# Nanobody variants against a THIF-type NAD/FAD binding fold protein

Target sequence: MQKICSSTKVTILGLGTAGSYAIELLSKIGISNFVIIDYGIVEKKNLISQNYVTNDIGQYKVNCLLQKYPSLKITPIIHKVKNYNDLKQILDEHPTNYLLTNADDSSLIIETIGKIFTDFPHIKIIESGYNISEVQADLITKENAHYFKNQFENLKNSSLIMVILKD

Starting nanobody: EVQLVESGGGVVQPGGSLRLSCAASGFTFSTKFMYWYRQAAGIERELIASISSDGYPYYVKSVKGRFTISRDNSENTMYLQMNSLRAEDTGLYYCATIARGASREYMTQHWGQGTLVTVSS

This is the structural model for those sequences.
Amino acid sequence: MQKICSSTKVTILGLGTAGSYAIELLSKIGISNFVIIDYGIVEKKNLISQNYVTNDIGQYKVNCLLQKYPSLKITPIIHKVKNYNDLKQILDEHPTNYLLTNADDSSLIIETIGKIFTDFPHIKIIESGYNISEVQADLITKENAHYFKNQFENLKNSSLIMVILKD
Amino acid sequence: EVQLVESGGGVVQPGGSLRLSCAASGFTFSTKFMYWYRQAAGIERELIASISSDGYPYYVKSVKGRFTISRDNSENTMYLQMNSLRAEDTGLYYCATIARGASREYMTQHWGQGTLVTVSS
């Protein structure tokens, strides 16, 4: 298990509430190779729920997390991903085993699920979300992509509750 | 083309000092964060210090108080003053930045070739 985690590359698209904590949680299970993608600057409002501190205000979120985890192999990317083509350019240069996404942009997720498995057939997408009573993460693969694309088009409805586990 | 050229490495005894320089070209230096990384034999590169575009420094615990990062935006040069050097400071020291490369529409890391620092008696 630890050999698999140490060879695994995880790309985190968006460093908001879920993404800004994901590096620390995944590193505790042995993942040490990350690509992080965000174009945002830390604002005071982010301190409430995101993994940033007062001294981070005014810096790119990417820079803050790079500084916070100096011993991890982190590839920082500052880019506004507006569509799948923006993401594909990054994934072509930085191949990854897992792509972690937030579901804040439904049209981006729908486009990505519709196209990504043609270009990267073995990639796994972990898409996180919440409602009032639960935190959810969905695993999206080539085999189940059409199911999740339909769900995102009609409103997101996930029946899975996933907790990041230690080995 | 982003180019970063480190210099100033060498052999020094414990307790000694060295000053590293990083000459930068191919991007707008004055608007970018600059970074020093080091790589000891057999381990991954690690961030040891960074400096914002307006000169605000950051240090990891192992070097804080001993190393001083600075920059001269008029000379497109970053510096690392290393004092009270220890054997564990031995390694290859890399200058880095996050900038747009020639064939990219996004900003990512660019590295120098590194300068070797050896602390030995």

The target is a THIF-type NAD/FAD binding fold domain-containing protein from Alloscardovia omnicolens, possibly just one domain of it. The binder is a 121-residue nanobody, numbered sequentially rather than by an antibody scheme. All structures and binding changes here are computed, not measured.

The site runs from a target helix bearing N63, L66 and Q67, through a loop at P70, along a strand including P76 to H79, to a helix bearing Q89, I90 and E93. The binder's CDR1 and CDR2 meet the first helix, its framework covers the loop, and CDR3 follows the strand and reaches the second helix.

## Trial 1: F33S+E105Y

Q: Does F33S+E105Y weaken or strengthen association with the target?

A: Neither, by prediction. In CDR1, F33 rests against target Q59, whereas S33 only grazes target N63. In CDR3, E105 sits near the like charge of target D86, while neutral Y105 leans on target Q89. A loss and a gain may cancel, or both may be small. The starting design stays.

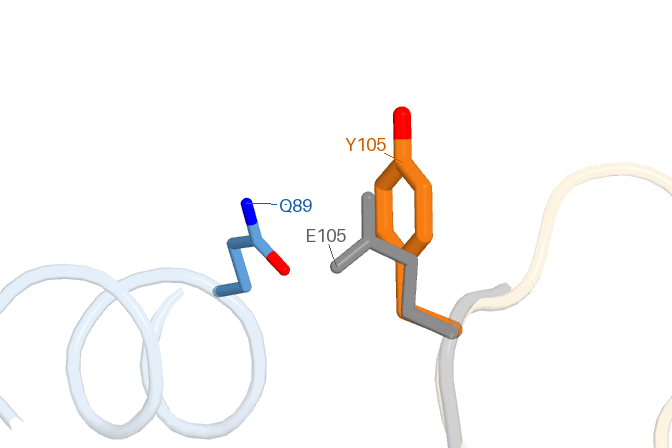
E105Y is shown with target Q89, the old side chain in gray, the new in orange and the target in blue. The close-ups each come from a single predicted structure, whose polar contacts are dashed; the description keeps to bonds found in a majority of the models.

## Trial 2: F33S+T108Y

Q: If F33S+T108Y were made, would binding suffer?

A: Yes, predicted binding would suffer badly, so neither replacement is kept. T108 in CDR3 hydrogen-bonds to the backbone of target P76. The variant cannot be placed reliably, leaving its contacts unknown. Since F33S is tolerated in trial 1, suspicion falls on tyrosine being too bulky at 108.

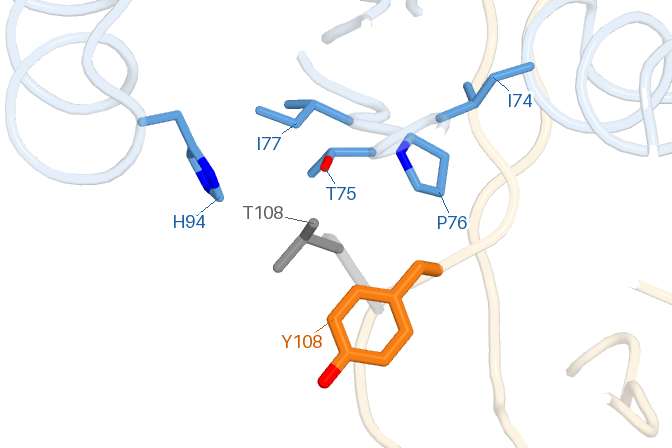
T108Y is laid onto the earlier design's pose, beside target I74, T75, P76, I77 and H94.

## Trial 3: D54N+M107L

Q: What does D54N+M107L do to binding?

A: It impairs predicted binding and is dropped. D54 in CDR2 has no lasting target contact, while M107 in CDR3 lies against target I78 and pairs with its backbone. Branched leucine might fit poorly there, but no dependable structure emerges, and the two effects cannot be separated.

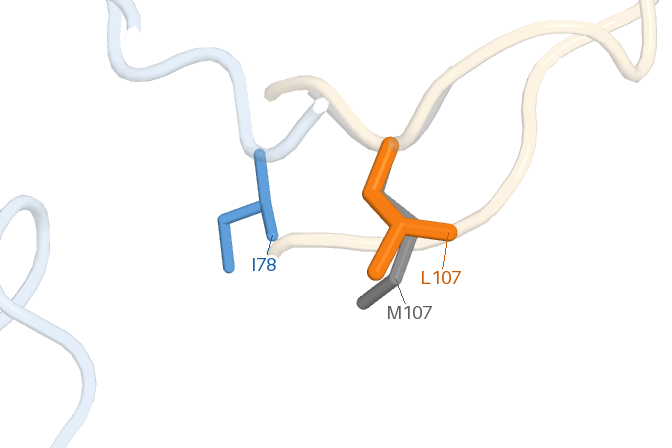
M107L is shown with target I78.

## Trial 4: Q109M

Q: Does Q109M weaken or strengthen the association?

A: It strengthens the modelled association, giving the best design so far. This CDR3 position touches target P76 both before and after. Methionine plausibly suits the nonpolar proline ring better than glutamine's polar amide does.

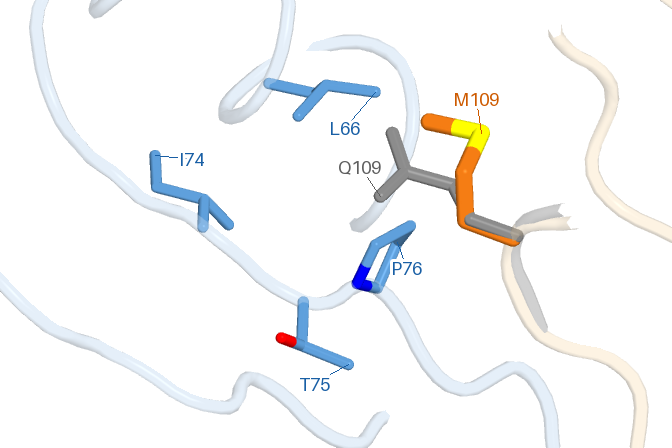
Q109M is shown with target L66, I74, T75 and P76.

## Trial 5: Y58F+Y106N

Q: If Y58F+Y106N were made, would binding suffer?

A: Yes, computed binding would fall sharply, and the pair is set aside. Y58 in CDR2 contacts target Q67 and hydrogen-bonds to its backbone. Y106 in CDR3 nestles against target I77, H79, Q89 and I90 and hydrogen-bonds to E93. The variant's placement is uncertain. Losing the ring at 106 seems costly, though the missing hydroxyl at 58 may contribute.

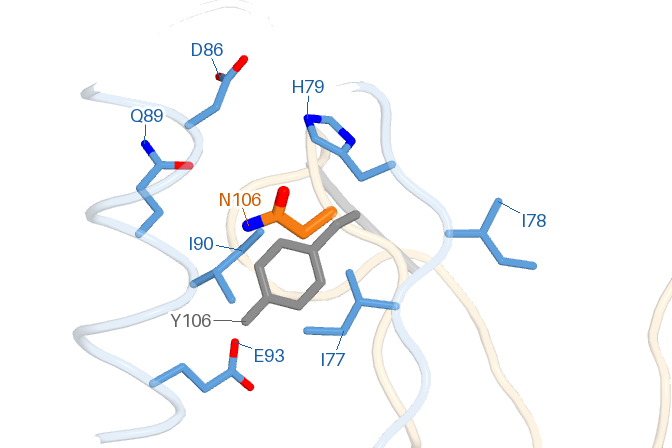
Y106N is shown with target residues including I77, H79, Q89, I90 and E93.

## Trial 6: E105H+T108I

Q: How does E105H+T108I affect binding?

A: It greatly impairs predicted binding and is not kept. Binder E105 makes backbone-mediated hydrogen bonds with target H79 and Q89, which H105 merely brushes. Binder I108 touches target I77 but loses threonine's bond to the P76 backbone. Isoleucine branches like threonine yet lacks its hydroxyl, suggesting that nonpolar contact cannot replace that bond.

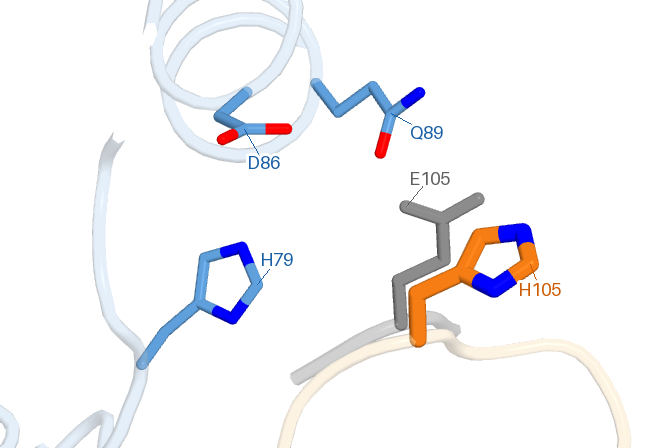
E105H is shown with target H79, D86 and Q89.

## Trial 7: E105D+T108N

Q: Does E105D+T108N weaken or strengthen the association?

A: It weakens the computed association severely and is discarded. No trustworthy arrangement shows whether the bonds to target H79, Q89 and P76 survive. Aspartate keeps the negative charge on a shorter arm, and asparagine, though polar, may lack threonine's geometry.

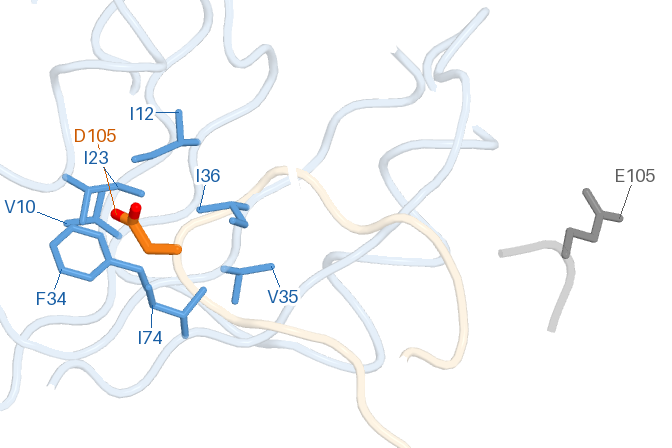
E105D is laid onto the earlier design's pose, with target V10, I12, I23, F34, V35, I36 and I74 drawn.

## Trial 8: Y56R+Y58K

Q: If Y56R+Y58K were made, would binding suffer?

A: No, predicted binding would actually improve, and both replacements join Q109M. In CDR2, Y56 has no stable partner, whereas R56 hydrogen-bonds to the backbone of target N55. Binder K58 still lies against target Q67 but gives up tyrosine's bond to its backbone. Framework L47 also loses its contact with target Q67 and its backbone bond to P70. Arginine's long reach may outweigh these losses, though this trial cannot divide the credit.

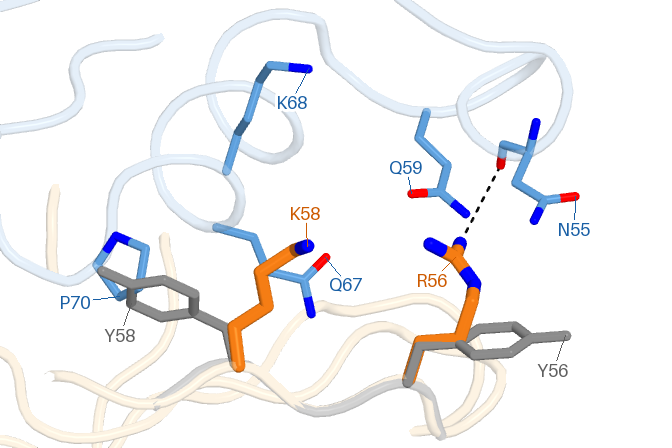
Y56R+Y58K is shown with the old binder laid onto the new pose, beside target N55, Q59, Q67, K68 and P70.

## Trial 9: E105T+M107A

Q: What does E105T+M107A do to binding?

A: It enhances modelled binding, and both replacements carry forward. Binder E105 by now only skims target H79 and Q89, while T105 hydrogen-bonds to Q89. Binder A107 sheds methionine's packing against target I78 but keeps the backbone pairing, and binder R56 settles against target N55. A small residue at 107 may let CDR3 lie more comfortably along the strand.

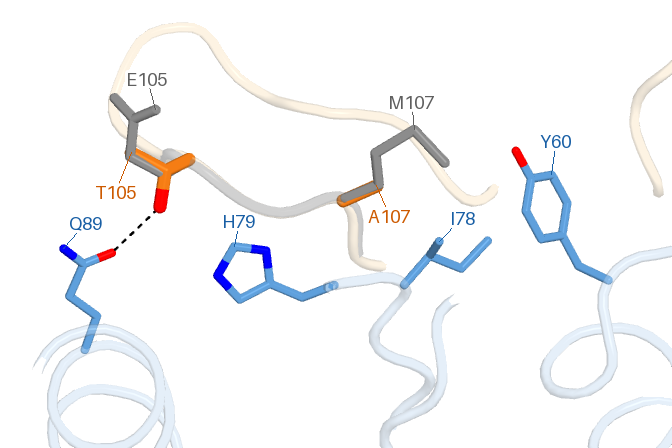
E105T+M107A is shown with target Y60, I78, H79 and Q89.

## Trial 10: R56E

Q: Does R56E weaken or strengthen the association?

A: It weakens the predicted association, so arginine stays. R56 rests on target N55, bonds to its backbone and makes a backbone-mediated bond with target Q67. E56 holds none of these, probably because glutamate is shorter and its side chain cannot donate a hydrogen bond to a carbonyl.

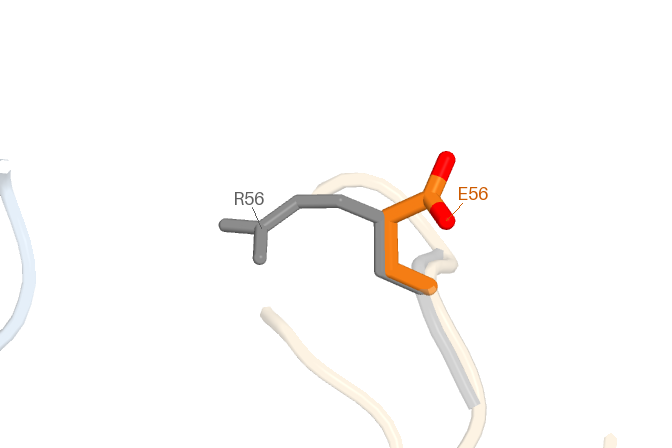
R56E is shown with the old binder laid onto the new pose and no target residue near enough to draw.

## Trial 11: Y35G+T105Y

Q: If Y35G+T105Y were made, would binding suffer?

A: Yes, binding is expected to suffer, and the pair is dropped. Y35 in CDR1 hydrogen-bonds to target N63 and presses on L66; glycine does neither. Binder Y105 trades threonine's bond to target Q89 for packing there and a backbone-mediated bond with H79.

Contacts also shift elsewhere. Binder F33 moves from target Q59 to L66, and binder L47 regains its hold on target Q67 and the P70 backbone. Framework E44 loses a salt bridge to target K73, and binder R56 its packing against target N55. Removing the ring at 35 may unsettle this whole face.

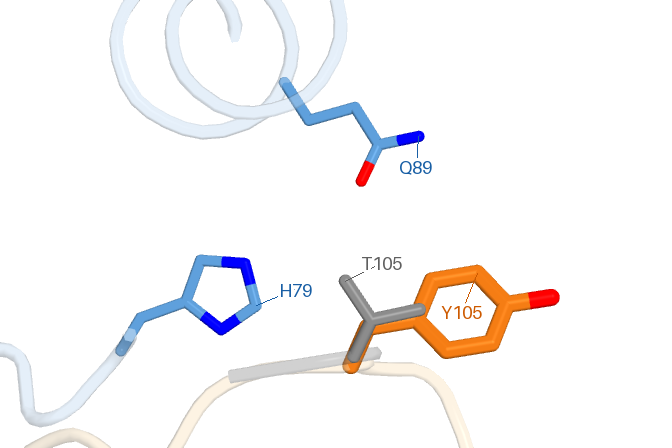
T105Y is shown with target H79 and Q89.

## Trial 12: F33Y+R56T

Q: How does F33Y+R56T affect binding?

A: It impairs computed binding and is not adopted. Binder F33 touches target Q59, N63 and Q67, while Y33 keeps only Q59, adding a hydrogen bond to it. Binder T56 loses arginine's contacts, although binder Y35 and S50 gain packing against target Q67. As with R56E, a shorter side chain at 56 is a likely cause.

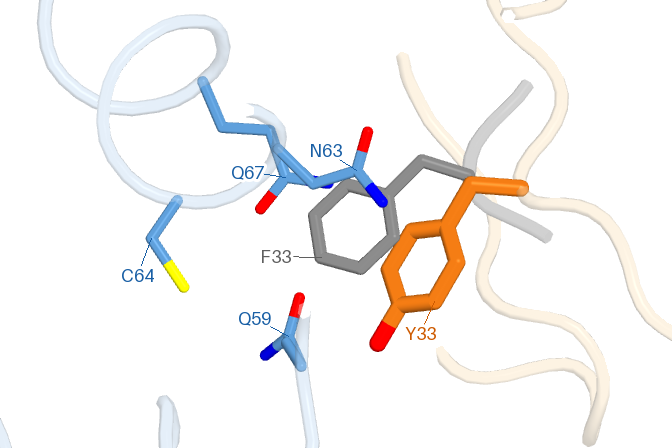
F33Y is shown with target Q59, N63, C64 and Q67.

## Trial 13: K58Y+T108L

Q: Does K58Y+T108L weaken or strengthen the association?

A: It weakens the modelled association greatly, so the best design so far stands. Binder K58 contacts target Q67 and binder T108 bonds to the target's P76 backbone, but the variant has no reliable placement. Earlier designs accommodate Y58, which points toward leucine and its lack of a hydroxyl.

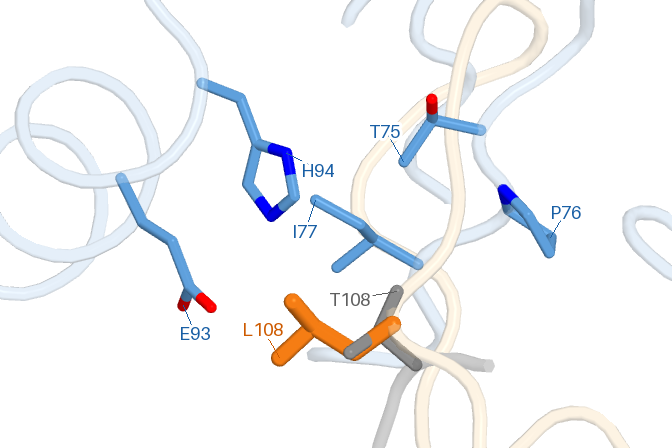
T108L is laid onto the earlier design's pose, beside target T75, P76, I77, E93 and H94.

## Trial 14: T105Y

Q: If T105Y alone were made, would binding suffer?

A: No, predicted binding would hold steady, and threonine stays. Where T105 bonds to target Q89, tyrosine lies against target H79 and Q89 and bonds to D86 and Q89. The contacts do not explain why this brings no gain. The result does implicate Y35G in trial 11.

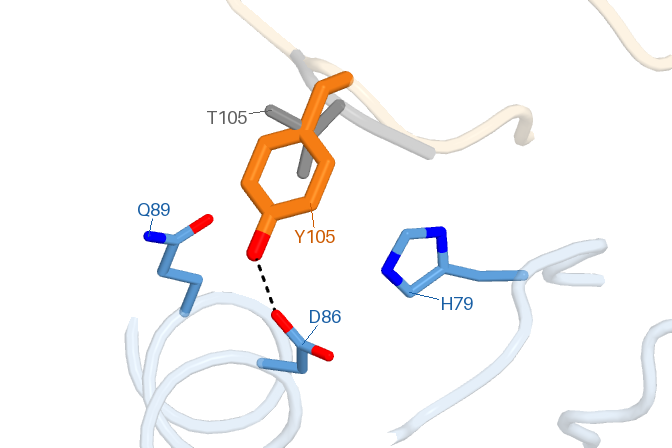
T105Y is shown with target H79, D86 and Q89.

## Trial 15: T105E

Q: What does T105E do to binding?

A: It leaves predicted binding about unchanged and is not kept. Glutamate exchanges the bond to target Q89 for packing and a backbone-mediated bond with H79, while approaching the like charge of D86. Binder Y106 gains a hydrogen bond to target H94. Since restoring E105 costs little, M107A probably accounts for the gain in trial 9.

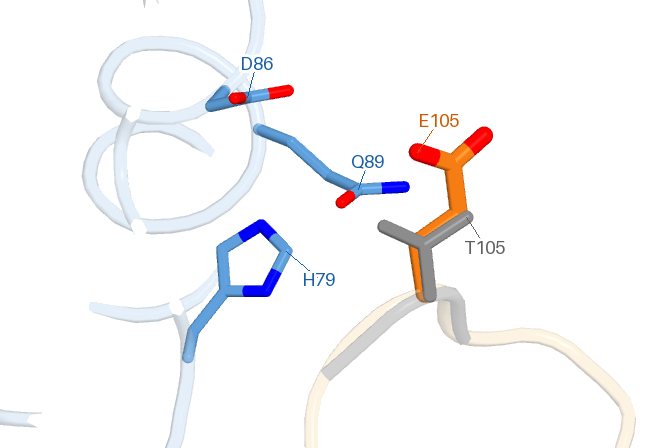
T105E is shown with target H79, D86 and Q89.

## The design with Y56R+Y58K+E105T+M107A+Q109M

The overall best is the design from trial 9, predicted to bind far better than the start, with a confidently modelled interface.

Final nanobody: EVQLVESGGGVVQPGGSLRLSCAASGFTFSTKFMYWYRQAAGIERELIASISSDGRPKYVKSVKGRFTISRDNSENTMYLQMNSLRAEDTGLYYCATIARGASRTYATMHWGQGTLVTVSS

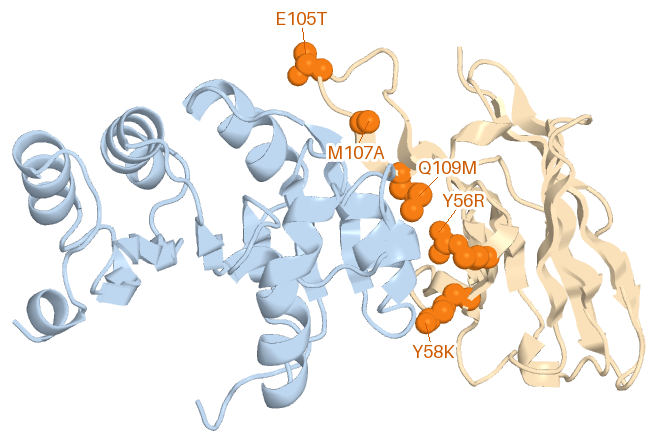
The whole final complex shows the target in pale blue, the binder in pale orange and side chains that differ from the start as orange spheres.

## What this target wants from a binder

Along the target strand, the predictions favor a small alanine at binder 107, paired with the I78 backbone, threonine at 108, bonded to the P76 backbone, and nonpolar methionine at 109 against the proline ring. Binder Y106 and R104 extend the interface to target E93, by hydrogen bond and salt bridge respectively. Binder 105 is permissive, accepting threonine, tyrosine or glutamate.

Around the first helix, the predictions favor binder Y35 against target N63 and L66, and a long hydrogen-bond donor, R56, reaching target N55, with binder K58 beside target Q67.

They argue against glycine at binder 35 and shorter or acidic residues at 56. The largest predicted losses accompany replacement of binder Y106 or T108, so both are best preserved, although neither is tested alone.